Q: How does a small helical binder cover a surface that mixes greasy side chains with charged ones? Nonpolar groups favor burial, while a charge taken out of water usually needs a partner. The target here is an HTH arsR-type domain-containing protein from Alphaproteobacteria, possibly just one domain of it.

Target sequence: MKLEQAAKQLEALGNPTRLKLYRILVRAGEAGKPVGTLQENLGIAASTLSHHLHRLILTGLVSQERQATTLICRANYPIMRDLVGFLADECCADAASNPAAGEAAA

Starting minibinder: MSKREREIEILLAILDYMYWATIYNGQLEAGKKVSKKVLREYKAARKAGFRALKEFKEFMAEQ

Co-folded model of the target and the binder:
Amino acid sequence: MKLEQAAKQLEALGNPTRLKLYRILVRAGEAGKPVGTLQENLGIAASTLSHHLHRLILTGLVSQERQATTLICRANYPIMRDLVGFLADECCADAASNPAAGEAAA
Amino acid sequence: MSKREREIEILLAILDYMYWATIYNGQLEAGKKVSKKVLREYKAARKAGFRALKEFKEFMAEQ
């Protein structure tokens, strides 16, 4: 995963409403959640929810699928795994202070 | 616990760390003193989040 892509994903998640939304979708698993249910759970206007979902969809963190008359929103687990893997590599290697020490530890 | 349930718990801990980091940094930008509650929540979420990142690496290595 590229640094620029990870930065855009983190920026999209750096909002309390979008974090609440994303947690609901992560907890829902592969089944996802209908847009109407997300709106009810968050208690926000439809246009506001659409804006937040659009931000997350643009980064690939969320996908939508039409099932008959319903839009189903899902967390993109492969993309979230890539983001977490990027964070785990940067966080646990002591790279902030000494990249060579991180390599020696590996 | 299933592999999916374990993955979800790891992801939720990391998301919780991101949430409290956002609140914590927002208070730093607004002033020079972070509230006692926010500092406590941030430190707890940071500890759990770092533990979740280590667990994530183990989880992926088992795949």

A: All the structures and binding effects discussed here are computed predictions, not laboratory measurements. The binder lays two helices across a mostly helical site, where the target's nonpolar L19, V26, M80, V84 and L87 sit among R23, R27 and R81. Each design changes one binder residue in the current lead, the best sequence so far.

Q: What does E7Q, in the binder's first helix, do?

A: It is predicted to bind far more weakly, so the starting design stays the current lead. E7 rests against the target's R81 and forms a salt bridge with it. With glutamine, the binder cannot be placed reliably on the target. Since glutamine is similar in size but neutral, the lost charge is the likely cause.

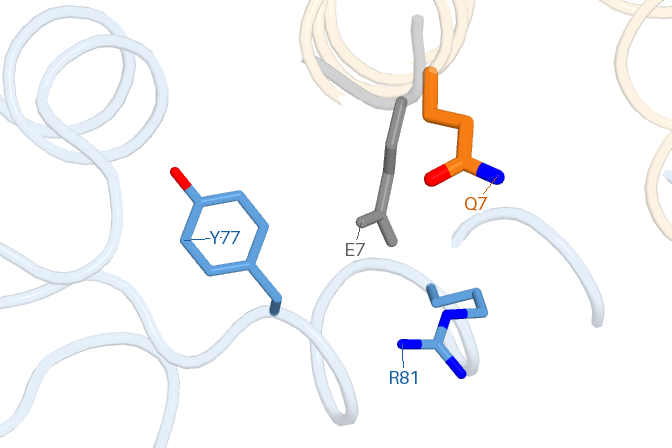
E7Q near target Y77 and R81, with the old side chain gray, the new one orange and target residues blue. In every panel, a dashed line is a polar contact in that particular model; the discussion ignores those that don't recur across predictions.

Q: And Y17F, further along that helix?

A: This mutation is computed to be favorable and is carried forward. Y17 has no consistent target contact, and phenylalanine, lacking the hydroxyl, only grazes the target's E103. The binder's L53 also loses contact with target L87. These contacts do not explain the gain.

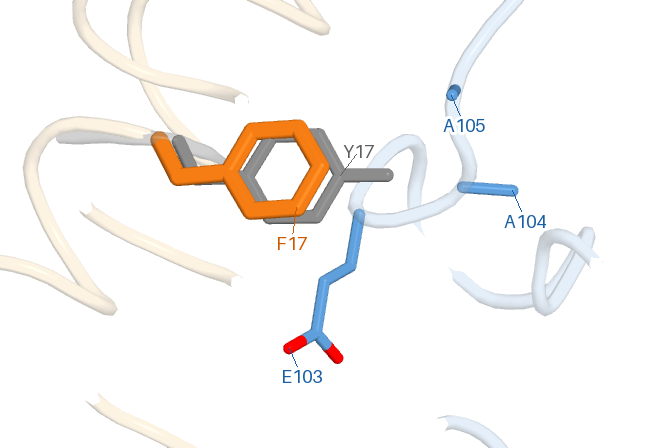
Y17F with target E103, A104 and A105.

Q: What about R4Q, near the binder's N-terminus?

A: The design is predicted to bind more tightly and becomes the current lead. R4 forms a salt bridge with E30 in a target loop, whereas glutamine just brushes G29 and E30. In the starting structure R4 also lies near the target's R81, so relief of like-charge repulsion may outweigh the lost bridge.

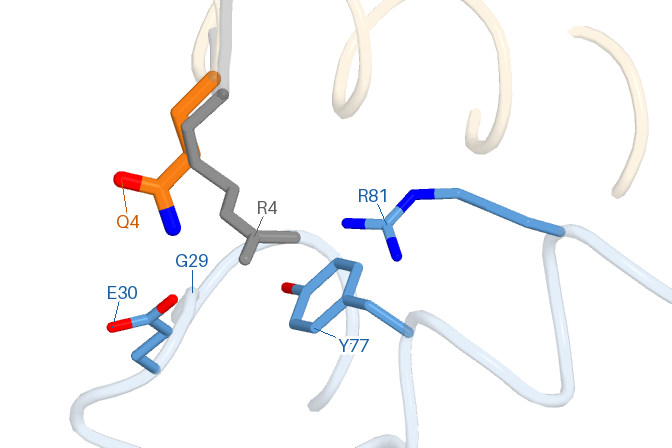
R4Q with target G29, E30, Y77 and R81.

Q: How does M60D, in the second helix, fare?

A: It is predicted to be strongly deleterious, and methionine stays. M60 lies against the target's R81, while aspartate finds no lasting partner, although binder L11 and K57 gain contacts elsewhere. An acid might seem suited to arginine, but aspartate is probably too short and polar to replace methionine's packing.

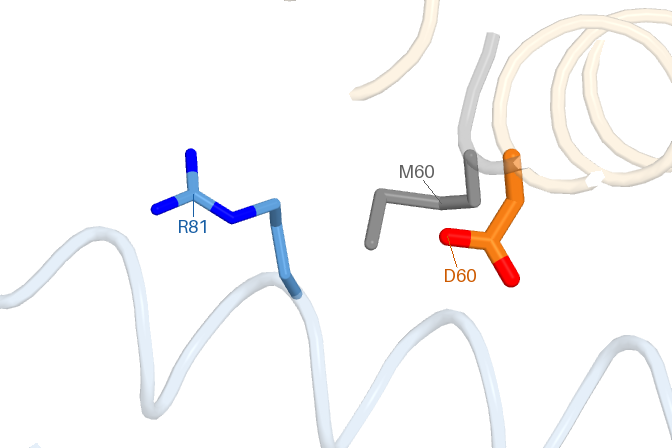
M60D beside target R81.

Q: Back in the first helix, what follows from Y19T?

A: Much weaker binding is predicted, so the mutation is dropped. The binder's Y19 spans target P16, L19 and K20, and threonine reaches only L19. The binder shifts, gaining a salt bridge from its E9 to target R27, but its I8 and L11 come off target V26, among other changes. A small, branched side chain apparently cannot fill the ring's place.

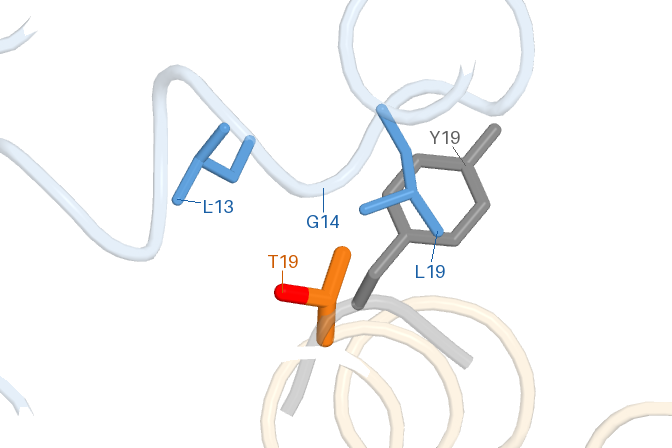
Y19T with target L13, G14 and L19, the old binder laid onto the new pose.

Q: What happens when L12A shortens a leucine in that helix?

A: The predicted effect is neutral, and the current lead keeps leucine. L12 touches the target's R23, V26 and R27, while alanine retains only R27. The binder repositions, bringing its I8 against target Y77 and its E9 into a salt bridge with R27, which may offset the lost packing.

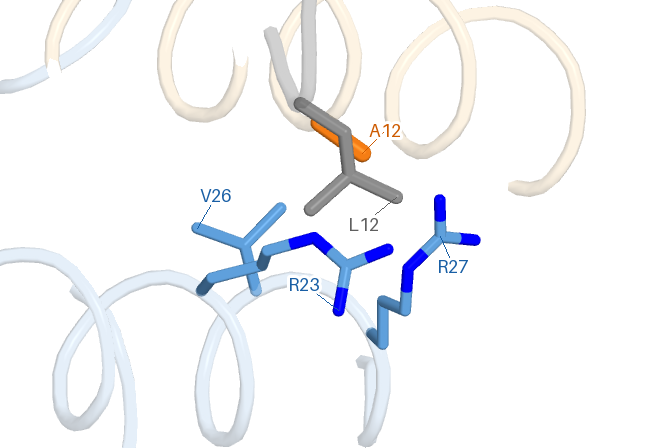
L12A with target R23, V26 and R27.

Q: F56Y adds a hydroxyl in the second helix. With what result?

A: It is computed to be highly unfavorable and is not kept. F56 sits against the target's R81 and V84. Tyrosine hydrogen-bonds to the R81 backbone and contacts V84 and G85, but the binder moves: its I8 and L11 leave target V26, and its M18 leaves target L19. Accommodating the hydroxyl seems to cost more than the bond returns.

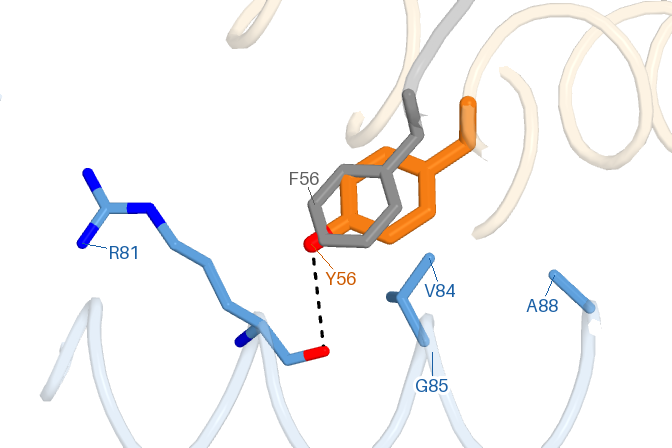
F56Y among target R81, V84, G85 and A88.

Q: And L53F, one helical turn away?

A: Tighter binding is predicted, making this the current lead. Leucine contacts only the target's A88, whereas phenylalanine covers V84, L87 and A88. Binder I8 also picks up target Y77. The larger ring plausibly fills this nonpolar stretch of helix more completely.

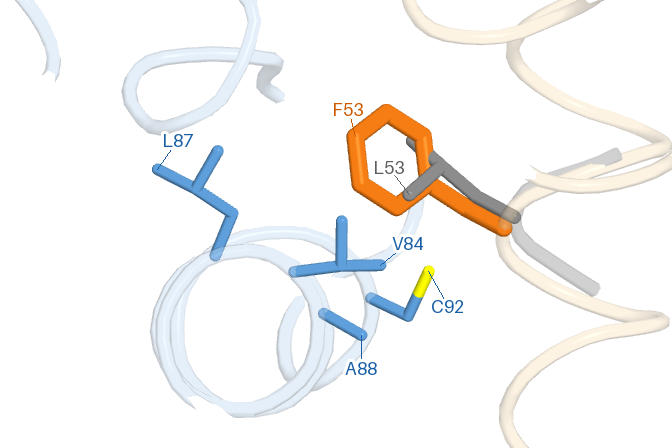
L53F with target V84, L87, A88 and C92.

Q: What about the opposite exchange in the same helix, F50L?

A: That design is predicted to bind more weakly, so F50 remains. In the current lead this phenylalanine has no persistent target contact, and leucine merely skims the target's N98. The interface offers no clear reason for the loss.

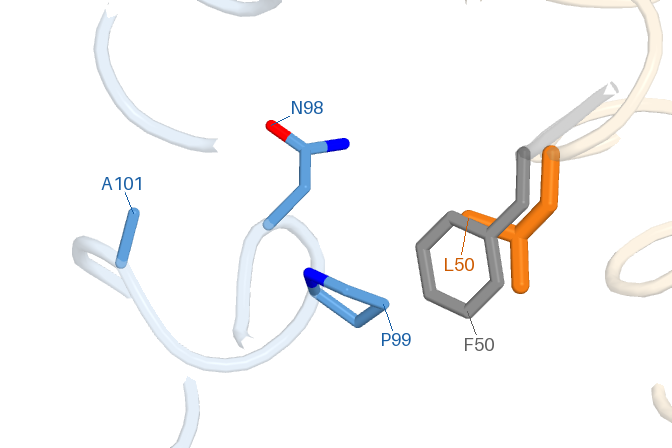
F50L near target N98, P99 and A101.

Q: How does L12A behave with F53 now present?

A: This time it is predicted to be beneficial, and it joins the current lead. Leucine's packing against target R23, V26 and R27 gives way to faint contact with R23 and V26, and the binder shifts. The two L12A designs differ only by L53F, so perhaps the smaller residue lets the binder settle in a way that suits F53, though the contacts do not establish this.

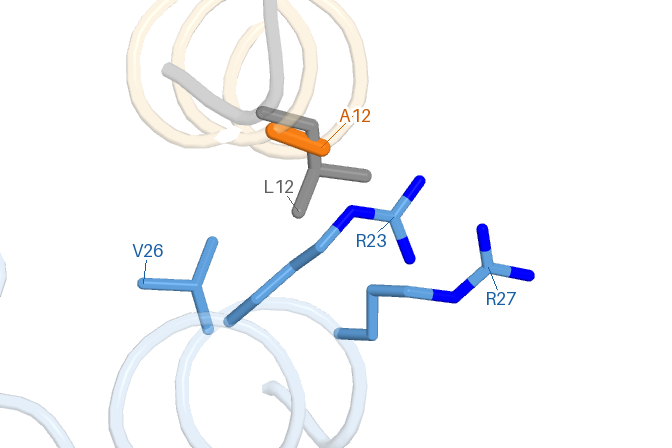
L12A beside target R23, V26 and R27.

Q: What does a large aromatic do in the first helix, as in E7W?

A: Predicted binding is far weaker, and the current lead stands. Tryptophan still leans on the target's R81 but cannot form glutamate's salt bridge. The binder moves, its L15 losing target M80 while its F56 gains A88. Packing against this arginine appears to be no substitute for pairing with its charge.

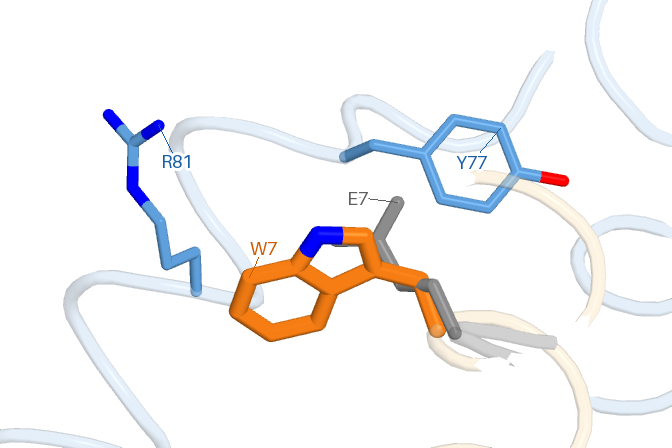
E7W with target Y77 and R81.

Q: And F50Y in the second helix?

A: It is predicted to be neutral and is not adopted. Tyrosine reaches P99, near the target's C-terminus, where phenylalanine has no steady partner. Taken with F50L, this suggests that the position prefers an aromatic ring, possibly for reasons within the binder itself.

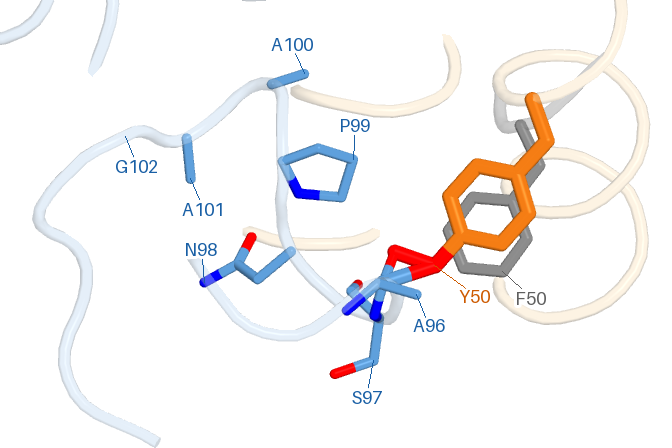
F50Y alongside target residues A96 through G102.

Q: What comes of reversing a charge with E7K?

A: The mutation is computed to be very unfavorable, so glutamate stays. Lysine replaces the salt-bridge partner of target R81 with another positive charge, and no dependable bound arrangement emerges. Glutamine, tryptophan and lysine all remove the negative charge, which is the simplest explanation for their shared result.

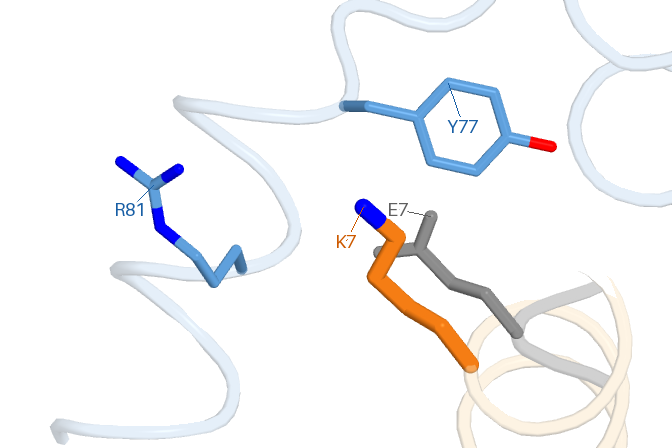
E7K near target Y77 and R81.

Q: How about D16W, midway along the first helix?

A: It is predicted to be deleterious and is set aside. D16 lies against the target's R23 and forms a salt bridge with it, while tryptophan hardly meets that arginine. The loss probably reflects giving up a charge pair for little new packing.

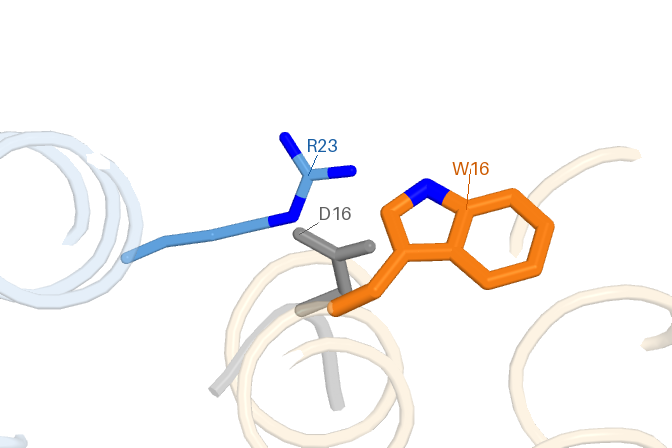
D16W beside target R23.

Q: What does F56Y do now that the current lead carries F53 and A12?

A: It is again predicted to bind more weakly, though by less than before, and F56 is retained. Phenylalanine contacts target R81, V84 and G85. Tyrosine hydrogen-bonds to the R81 backbone but gives up G85, while binder M60 loses R81 and binder K57 gains target C92. In both settings, the hydroxyl seems to disturb other packing.

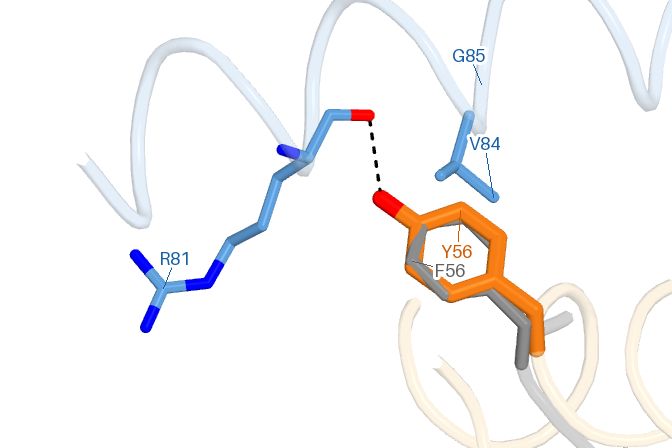
F56Y with target R81, V84 and G85.

Q: And a different aromatic at position 16, D16Y?

A: Far weaker binding is predicted, leaving the current lead unchanged. Tyrosine keeps contact with the target's R23, but aspartate's salt bridge is gone. Both replacements point to the value of the charge, although the contacts do not show why tyrosine fares worse than tryptophan.

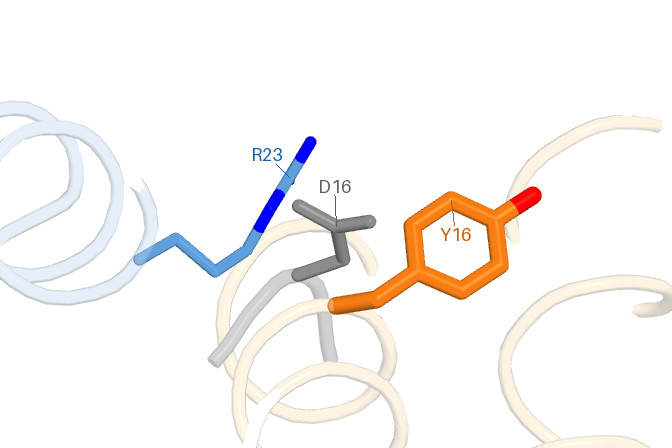
D16Y next to target R23.

Q: What is the effect of F53R in the second helix?

A: It is computed to be strongly unfavorable, and phenylalanine stays. The ring covers target V84, L87 and A88, whereas arginine makes only glancing contact with A88 and C92. A flexible, charged side chain presumably suits this nonpolar patch poorly, consistent with phenylalanine's advantage over the smaller leucine coming from hydrophobic coverage.

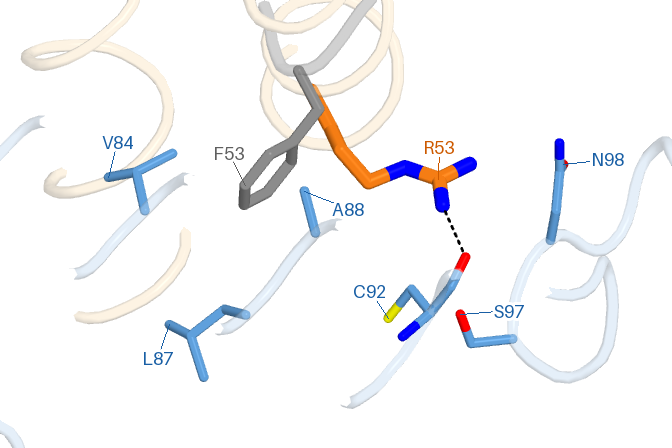
F53R with target V84, L87, A88 and C92.

Q: Which design comes out best overall?

A: The one carrying R4Q, L12A, Y17F and L53F. It is predicted to bind far more tightly than the starting design, with a confidently modelled interface.

Final sequence: MSKQEREIEILAAILDFMYWATIYNGQLEAGKKVSKKVLREYKAARKAGFRAFKEFKEFMAEQ

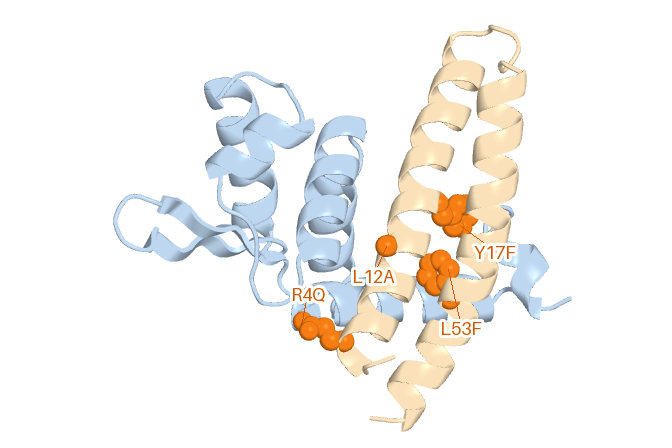
The final complex, with the target pale blue, the binder pale orange and the side chains that differ from the start as orange spheres.

Q: So what does this target want from a binder?

A: The predictions favor a nonpolar core, with acids paired to two target arginines: binder E7 with R81, and binder D16 with R23. In the first helix, I8, L11 and L15 gather around target V26, I14 meets V84, and M18 meets L13 and L19. Binder Y19 covers target P16, L19 and K20, with binder T22 and I23 also against P16. In the second helix, phenylalanines at 53 and 56 suit the surface around target V84, and methionine at 60 packs along R81.

The predictions also favor glutamine over arginine at binder position 4, phenylalanine at 17, an aromatic at 50, and alanine at 12 once F53 is present, though the reasons are less certain. They argue against removing either paired acid, shrinking Y19, adding a hydroxyl to F56, or replacing the packing residues at 53 and 60 with charged ones.